The target is a putative phage terminase small subunit of the P27 family, from Sporomusaceae.

Target sequence: MSKAAQYQTELDKWQKLFAETTPATQEAVSGLIEKVAYVHSLCWEIEQSINSAGAIKKHPQRPELQKINPQVKEYARLSESYAGIINKLNALRVKNTIEEDDELDEYE

Starting minibinder sequence: MKLKILLKLIARFLRRRNRRRLLRRLVNGDPAALEEVFLLRRTFRRLSRKAKKTGDPEIKRKIREYRQDFRQFIRAYIKEVEEND

Predicted structure:
């Protein structure tokens, strides 16, 4: 599995989730979908690095000296950003239901 | 899906306590809460079709009540997401 495959899988997922929204909505969210897919791929890449290197780094000559792997902080910040983008995307999906329901009600 | 089941789902949402609990879960990013919202919308659309066919005024009244509450609920969700940005 590659970083590019992670990006494309997430991109395709969100494009499918918006496929039945209006073209105006799809255009409005296209940049946000690209951003969530990019941040997803970064989170995946950092996870692989942390899994390989470990969450705790020991000094190579003085093993009693330990620190948290700096990538753990980076992962936490990116994970918060990812969650925020997800929330925005889901709110926009739900907002579209009001617009769609209003349109259907007009034809009644 | 049976009409009794559809009405039960809508009635749960019309109770303010259940609606507030669902909103809190949704704002916190619970994916099950999101699926419940889309289930409620599908249930509403099915009830709307049944009410049109039967002409039952009580079902039509509940549909109007649901529509108002659902719009307010969705607007509250969007507002919470925007304020946390």
């Amino acid at each position: 599995m590659s970083k590019a495959a992670q990006y494309q899988t997430e991109l395709d997922k969100w494009q499918k989730l918006f496929a039945e929204t209006t073209p105006a909505t799809q255009e409005a969210v296209s940049g946000l979908i690209e951003k969530v897919a990019y941040v997803h791929s970064l989170c995946w890449e950092i996870e692989q690095s942390i899994n390989s290197a470990g969450a705790i780094k020991k000094h190579p000559q003085r093993p009693e000296l330990q620190k948290i792997n700096p990538q753990v902080k980076e992962y936490a910040r990116l994970s918060e950003s990812y969650a925020g983008i997800i929330n925005k995307l889901n709110a926009l999906r739900v907002k579209n239901t009001i617009e769609e329901d209003d349109e259907l009600d007009e034809y009644e | 899906m049976k009409l009794k089941i559809l009405l039960k789902l809508i009635a749960r949402f019309l109770r303010r306590r259940n609606r507030r609990r669902l909103l809190r879960r949704l704002v916190n990013g619970d994916p099950a809460a999101l699926e419940e919202v889309f289930l409620l919308r599908r249930t509403f659309r099915r009830l709307s079709r049944k009410a049109k066919k039967t002409g039952d005024p009580e079902i039509k009244r509940k549909i109007r009540e649901y529509r108002q509450d659902f719009r307010q609920f969705i607007r509250a969700y969007i507002k919470e997401v925007e304020e946390n940005d």

All structures and outcomes here are computed predictions, and no binding has been measured.

## Candidate 1

The binder takes histidine in place of loop residue Gly29 and, on helix 4, leucine in place of Tyr77 and phenylalanine in place of Val81. Predicted affinity falls sharply from the starting design. Originally, Tyr77 hydrogen-bonds to the backbone of target Ala91, Val81 rests against target Asn87, Lys88 and Ala91, and Gly29 grazes Asn87. Leucine cannot supply that hydrogen bond, but the new complex is too uncertain to single out a cause.

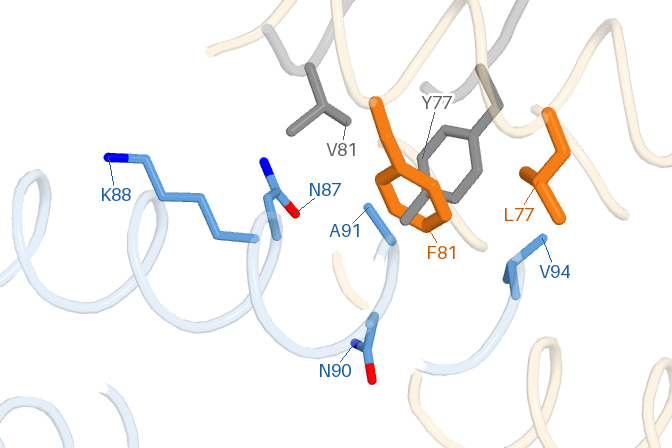
Phenylalanine in place of Val81 and leucine in place of Tyr77, with old side chains gray, new ones orange, and target residues, including Lys88, Ala91 and Val94, blue. These views use one predicted model apiece and draw its polar contacts as dashes; the text counts only contacts that most of the models share.

## Candidate 2

Helix 3 gets valine in place of Leu34 and lysine in place of Arg41, and helix 4 gets arginine in place of Tyr77 and valine in place of Ile78. This is expected to be a much weaker binder, with no reliable placement on the target. The shorter valines may lose Leu34's contact with target Asn90 and Ile78's with target Lys95, while arginine brings charge to a nonpolar patch.

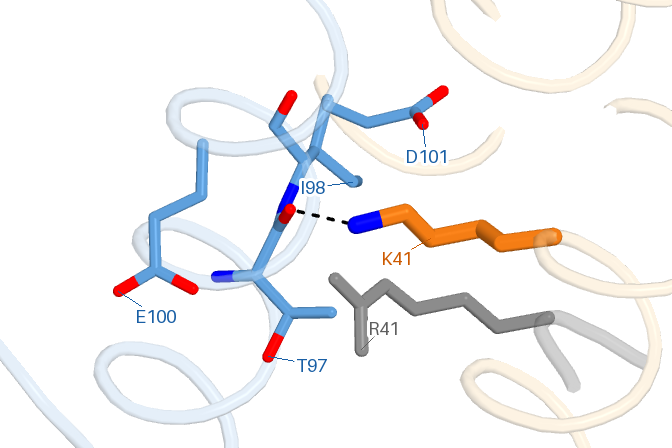
Lysine in place of Arg41, near target Thr97, Glu100 and Asp101.

## Candidate 3

Alanine in place of Phe38, on helix 3, is expected to reduce affinity. The phenyl ring lies against target Arg93, Val94 and Thr97, and without it the binder's position becomes uncertain. A methyl group probably covers too little of this surface.

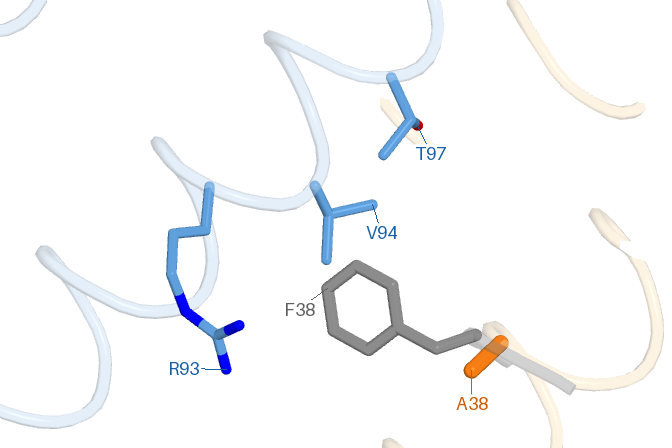
Alanine in place of Phe38, beside target Arg93, Val94 and Thr97.

## Candidate 4

This candidate combines asparagine in place of Leu34, histidine in place of Phe38, glutamine in place of Ile78 and glutamine in place of the terminal Asp85. Predicted affinity drops steeply, and no dependable complex emerges. Making three hydrophobic contact residues more polar may be responsible, as may removing Asp85's salt bridge to target Lys88.

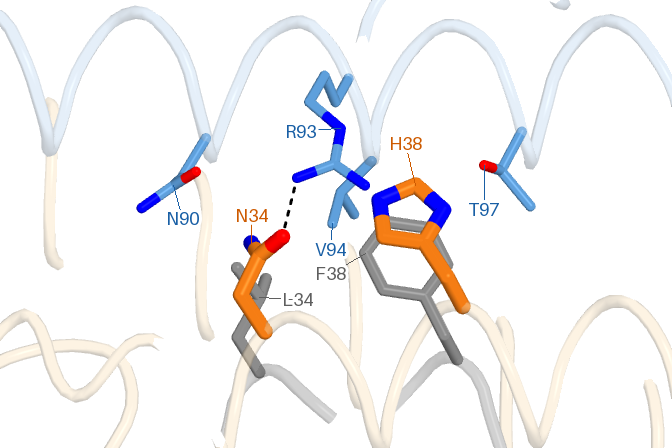
Histidine in place of Phe38 and asparagine in place of Leu34, near target Asn90, Arg93 and Val94.

## Candidate 5

Glutamine in place of Arg45, on helix 3, leaves predicted affinity about the same. Arginine touches target Leu104 and forms salt bridges with Asp101, Asp105 and Glu108, whereas glutamine only hydrogen-bonds to Asp101. A new bridge from binder Lys52 to target Glu108 may compensate. The substitution is not kept.

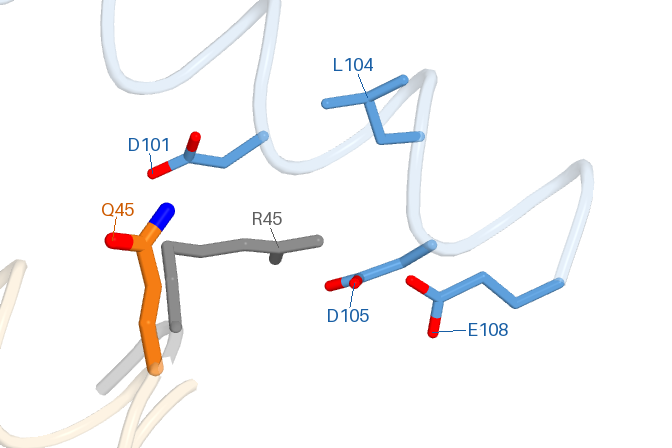
Glutamine in place of Arg45, with target Asp101, Asp105 and Glu108.

## Candidate 6

With tyrosine in place of Leu34, the design is expected to be a weaker binder. Leucine sits against target Asn90, where a larger ring may fit poorly, though the tyrosine's contacts cannot be modelled reliably.

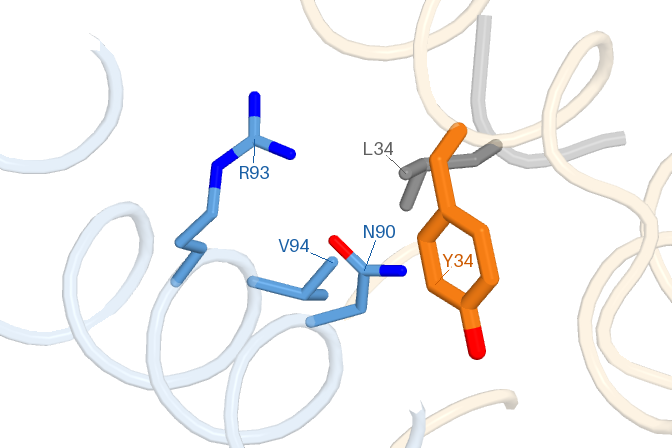
Tyrosine in place of Leu34, beside target Asn90, Arg93 and Val94.

## Candidate 7

The substitutions are leucine in place of Phe38, lysine in place of Arg45, glycine in place of Tyr77 and asparagine in place of Asp85. Together they are expected to reduce affinity greatly. Both aromatic rings that touch target Val94 disappear, and glycine tends to destabilize helices. Either effect could explain why the binder has no clear placement.

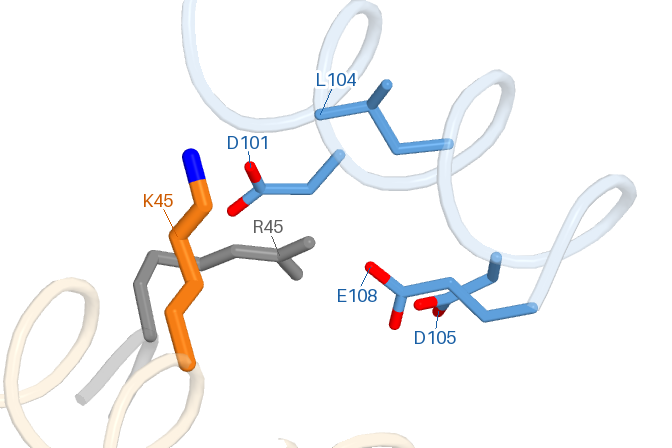
Lysine in place of Arg45, near target Asp101, Asp105 and Glu108.

## Candidate 8

Asparagine in place of Arg45 makes little difference to predicted affinity and is not kept. Like glutamine, it hydrogen-bonds to target Asp101 while binder Lys52 pairs with target Glu108. Binder Arg71 also gains contact with target Ile98. A positive charge at position 45 thus seems dispensable in this design.

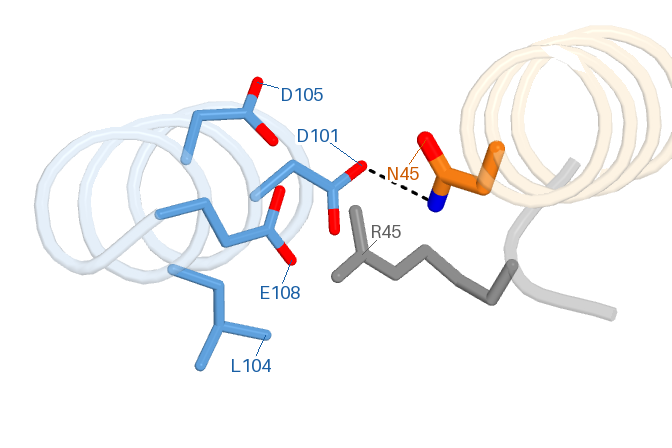
Asparagine in place of Arg45, with target Asp101, Leu104, Asp105 and Glu108.

## Candidate 9

Glutamate in place of Phe38 and lysine in place of Arg41 accompany, on helix 4, tyrosine in place of both Arg71 and Ile74. Predicted affinity falls a long way, and the new contacts are unclear. Originally, Arg71 pairs with target Asp102 and Asp105, and Ile74 meets target Val94 and Ile98. Disturbed packing and reduced positive charge beside this acidic stretch are both plausible causes.

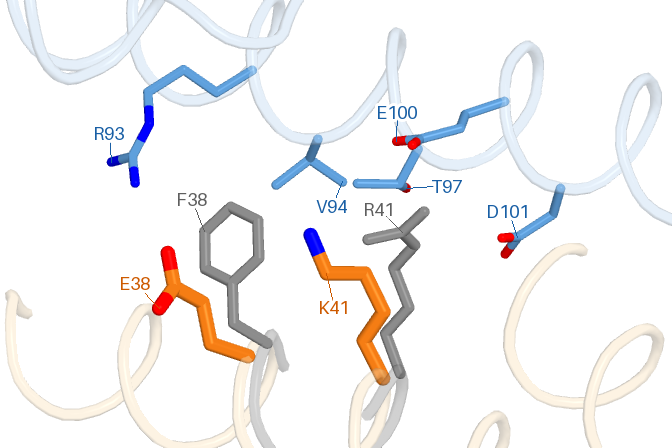
Lysine in place of Arg41 and glutamate in place of Phe38, overlaid on the earlier design's pose near target Val94, Thr97, Glu100 and Asp101.

## Candidate 10

With leucine in place of Ala51, on helix 3, predicted affinity holds roughly steady. Neither side chain makes lasting contact with the target, and alanine stays.

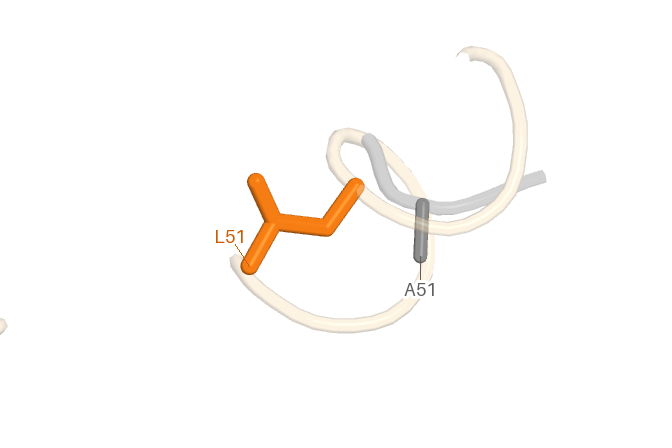
Leucine in place of Ala51, with no target residue close enough to draw.

## Candidate 11

The binder receives isoleucine in place of Arg41, tryptophan in place of Arg45, glutamine in place of Arg67 on helix 4, and serine in place of Asp85. A far weaker binder is expected, and its position is unresolved. All four original residues form salt bridges, including Arg41 with target Glu100 and Asp101, and Arg67 with target Asp105. Losing these together may be more than neighbouring residues can offset.

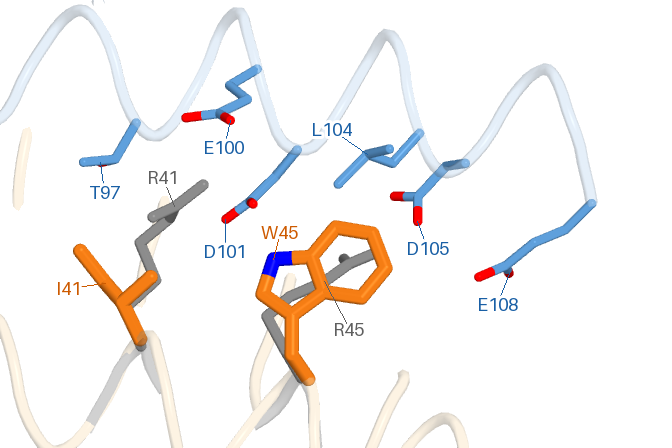
Tryptophan in place of Arg45 and isoleucine in place of Arg41, overlaid on the earlier design's pose near target Glu100, Asp101 and Asp105.

## Candidate 12

Here the binder has glutamate in place of Phe38, proline in place of Arg41, lysine in place of Arg45 and glutamine in place of Arg67. Predicted affinity falls heavily, so the starting sequence remains the best design so far. No trustworthy complex shows why, but proline may distort helix 3, and glutamate probably substitutes poorly for the ring against target Val94.

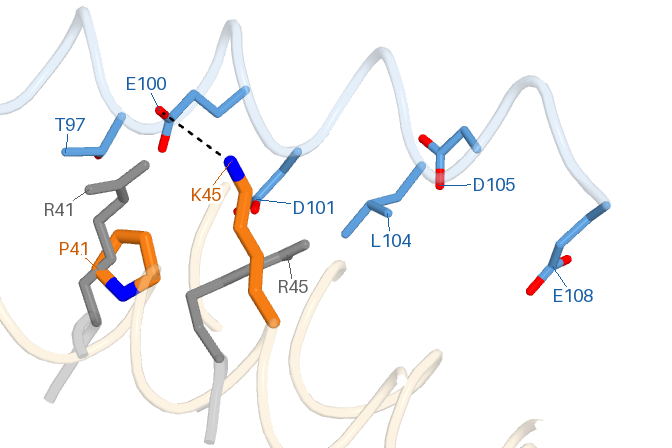
Lysine in place of Arg45 and proline in place of Arg41, near target Thr97, Asp101 and Asp105.

## Candidate 13

Helix 3 takes leucine in place of Glu36 and histidine in place of Arg41, while helix 4 takes lysine in place of Arg71 and methionine in place of Phe73. Predicted affinity rises, making this the best design so far, and all four carry forward.

His41 lies against target Thr97 and Asp101 without arginine's salt bridges, and Lys71 keeps only the bridge to target Asp102. Binder Glu82 gains a bridge to target Lys95, while positions 36 and 73 have no persistent target contact before or after. These contacts do not readily explain the gain.

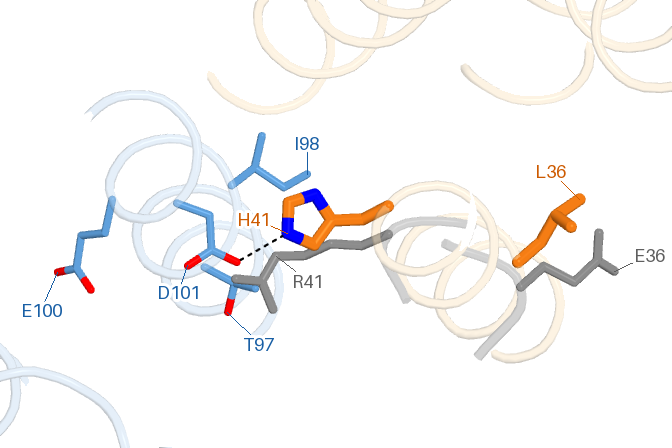
Histidine in place of Arg41 and leucine in place of Glu36, with target Thr97, Glu100 and Asp101.

## Candidate 14

Next come aspartate in place of Arg67, methionine in place of Lys71, alanine in place of Tyr77 and leucine in place of Asp85. They are expected to reduce affinity severely relative to candidate 13 and are dropped. The complex is uncertain, but these side chains cannot preserve the salt bridges to target Asp105, Asp102 and Lys88 or the hydrogen bond to Ala91. Aspartate may also repel the acidic stretch.

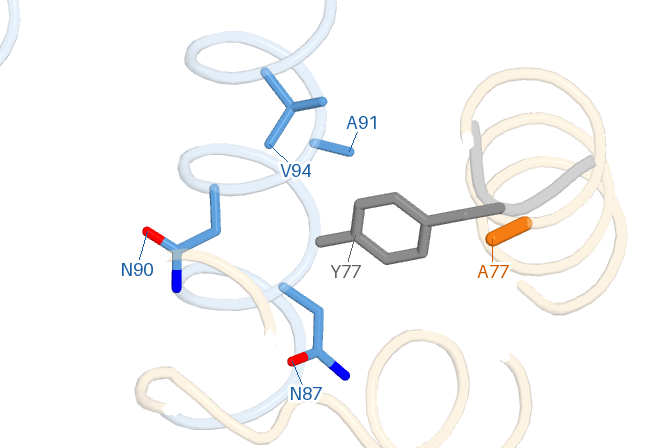
Alanine in place of Tyr77, overlaid on the earlier design's pose beside target Ala91 and Val94.

## Candidate 15

Leucine in place of Ile63, on helix 4, leaves predicted affinity essentially unchanged. Neither isomer consistently reaches the target in this design, and isoleucine is retained.

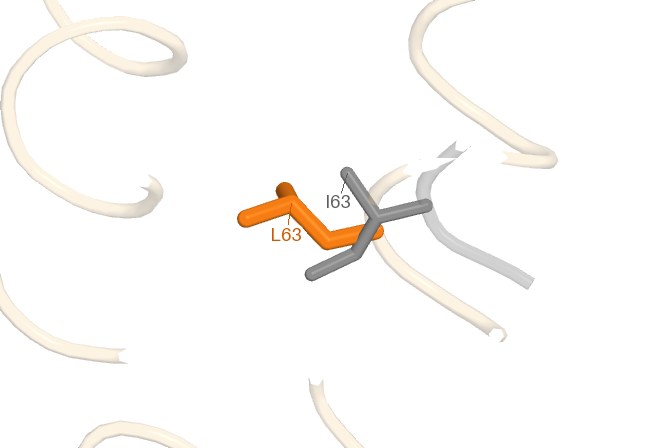
Leucine in place of Ile63, with no target residue near enough to show.

## Candidate 16

This candidate has tyrosine in place of Lys52 on helix 3, with aspartate in place of Ile78 and threonine in place of Val81 on helix 4. It is expected to be a much weaker binder and is set aside.

Position 78 moves from target Lys95 to Ile98, position 81 leaves target Lys88 and Ala91, and position 52 loses its marginal touch on target Glu108. Binder Val37 and Ile74 also part from target Val94, and Tyr77 loses its hydrogen bond. New contacts, including a salt bridge from binder Glu35 to target Arg93, apparently cannot compensate. The polar substitutions probably unseat the hydrophobic face of helix 4.

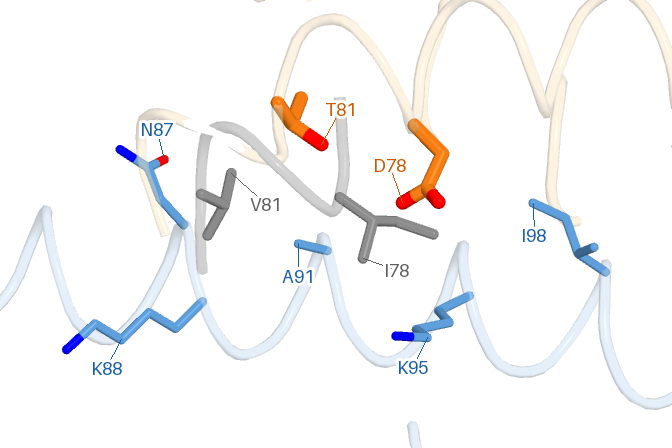
Aspartate in place of Ile78 and threonine in place of Val81, near target Lys88, Ala91, Lys95 and Ile98.

## Candidate 17

Helix 3 carries glutamine in place of His41 and serine in place of Thr54, and helix 4 carries alanine in place of Asp69 and arginine in place of Lys71. Predicted affinity barely moves, and none is kept.

Arg71 bridges to target Asp101 and Asp102 and hydrogen-bonds to the Ile98 backbone, while binder Arg45 gains a bridge to target Glu100. Gln41 touches only target Thr97, and positions 54 and 69 stay off the interface. Extra salt bridges evidently do not guarantee higher predicted affinity.

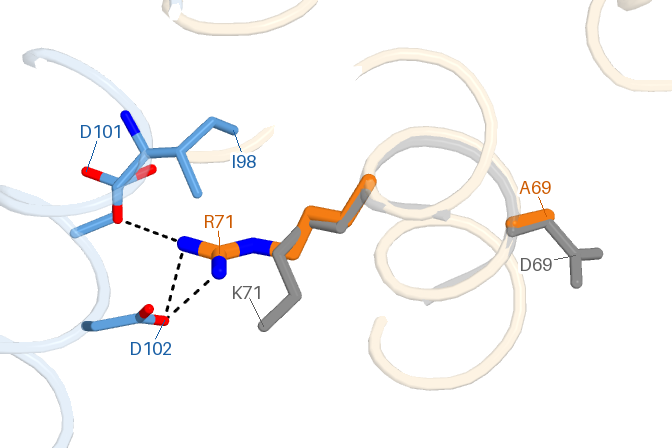
Arginine in place of Lys71 and alanine in place of Asp69, with target Ile98, Asp101 and Asp102.

## Candidate 18

Helix 4 gets arginine in place of Gln68 and leucine in place of Glu82, and the terminus gets asparagine in place of Asp85. The combination is expected to enhance affinity over candidate 13 and becomes the best design so far.

Position 82 exchanges its salt bridge to target Lys95 for packing against Lys88, Ala91 and Leu92. Asn85 still touches Lys88 but forms no charge pair, Arg68 makes no steady target contact, and binder Arg45 gains a bridge to target Asp105. The added hydrophobic packing is a plausible contributor, though it is not tested alone.

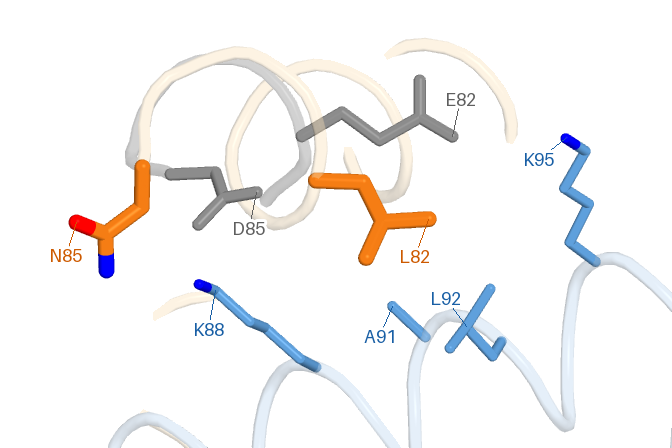
Leucine in place of Glu82 and asparagine in place of Asp85, beside target Lys88, Ala91, Leu92 and Lys95.

## Candidate 19

With tyrosine in place of Arg67, predicted affinity rises above that of candidate 18, and the substitution is kept. Arginine's salt bridges to target Asp102 and Asp105 give way to packing against Leu104, Tyr107 and Glu108.

The binder also shifts: its Phe38 reaches target Ile98, its Arg45 trades packing against target Asp101 and the Asp105 bridge for contact with Glu103, and its Val37 leaves target Val94. The ring probably suits the nonpolar side chains within this acidic stretch, although the shift may also contribute.

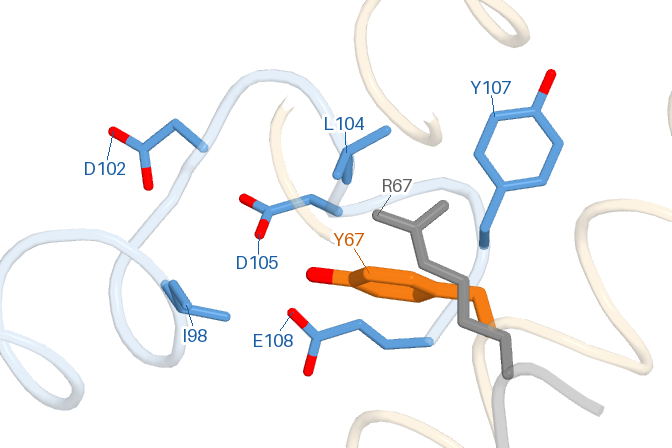
Tyrosine in place of Arg67, near target Asp102, Leu104, Asp105, Tyr107 and Glu108.

## What the predictions favor

Candidate 19 is the best design overall and is expected to be a far stronger binder than the start. It combines the substitutions of candidates 13, 18 and 19.

Final sequence: MKLKILLKLIARFLRRRNRRRLLRRLVNGDPAALELVFLLHRTFRRLSRKAKKTGDPEIKRKIREYYRDFKQMIRAYIKEVLENN

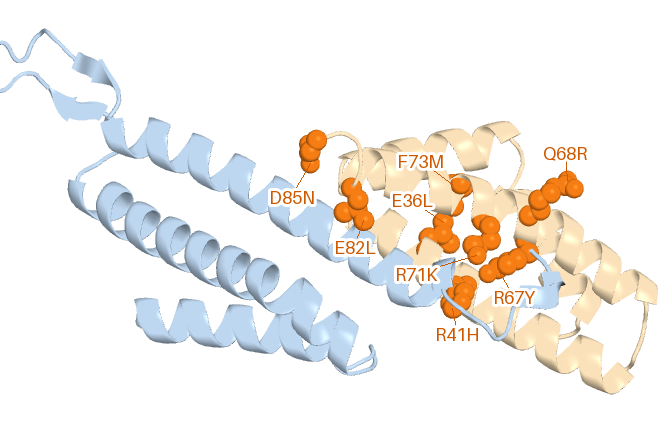
The whole final complex, with the target pale blue, the binder pale orange and side chains that differ from the start as orange spheres.

The predictions favor a largely hydrophobic face on binder helices 3 and 4, covering the target from Asn87 to Ile98. Single substitutions support leucine over tyrosine at position 34 and phenylalanine over alanine at 38. Ile74, Tyr77, Ile78 and Val81 continue this face, with Tyr77 adding a hydrogen bond to the target backbone, although these positions are varied only in combination. Leucine at 82 extends the packing to target Leu92.

Along the target's acidic end, the predictions favor aromatic packing alongside complementary charge. Binder Tyr67 lies against target Leu104 and Tyr107, binder His41 hydrogen-bonds to target Asp101, and binder Arg45, Arg49, Lys71 and Arg75 supply salt bridges. Position 45 also tolerates a neutral amide, at least in the starting design.

The predictions argue against removing the Phe38 ring or putting a bulky ring at position 34. They also disfavor combinations that replace Tyr77, make the hydrophobic face polar, put glycine or proline into the contact helices, or remove several salt-bridging charges at once.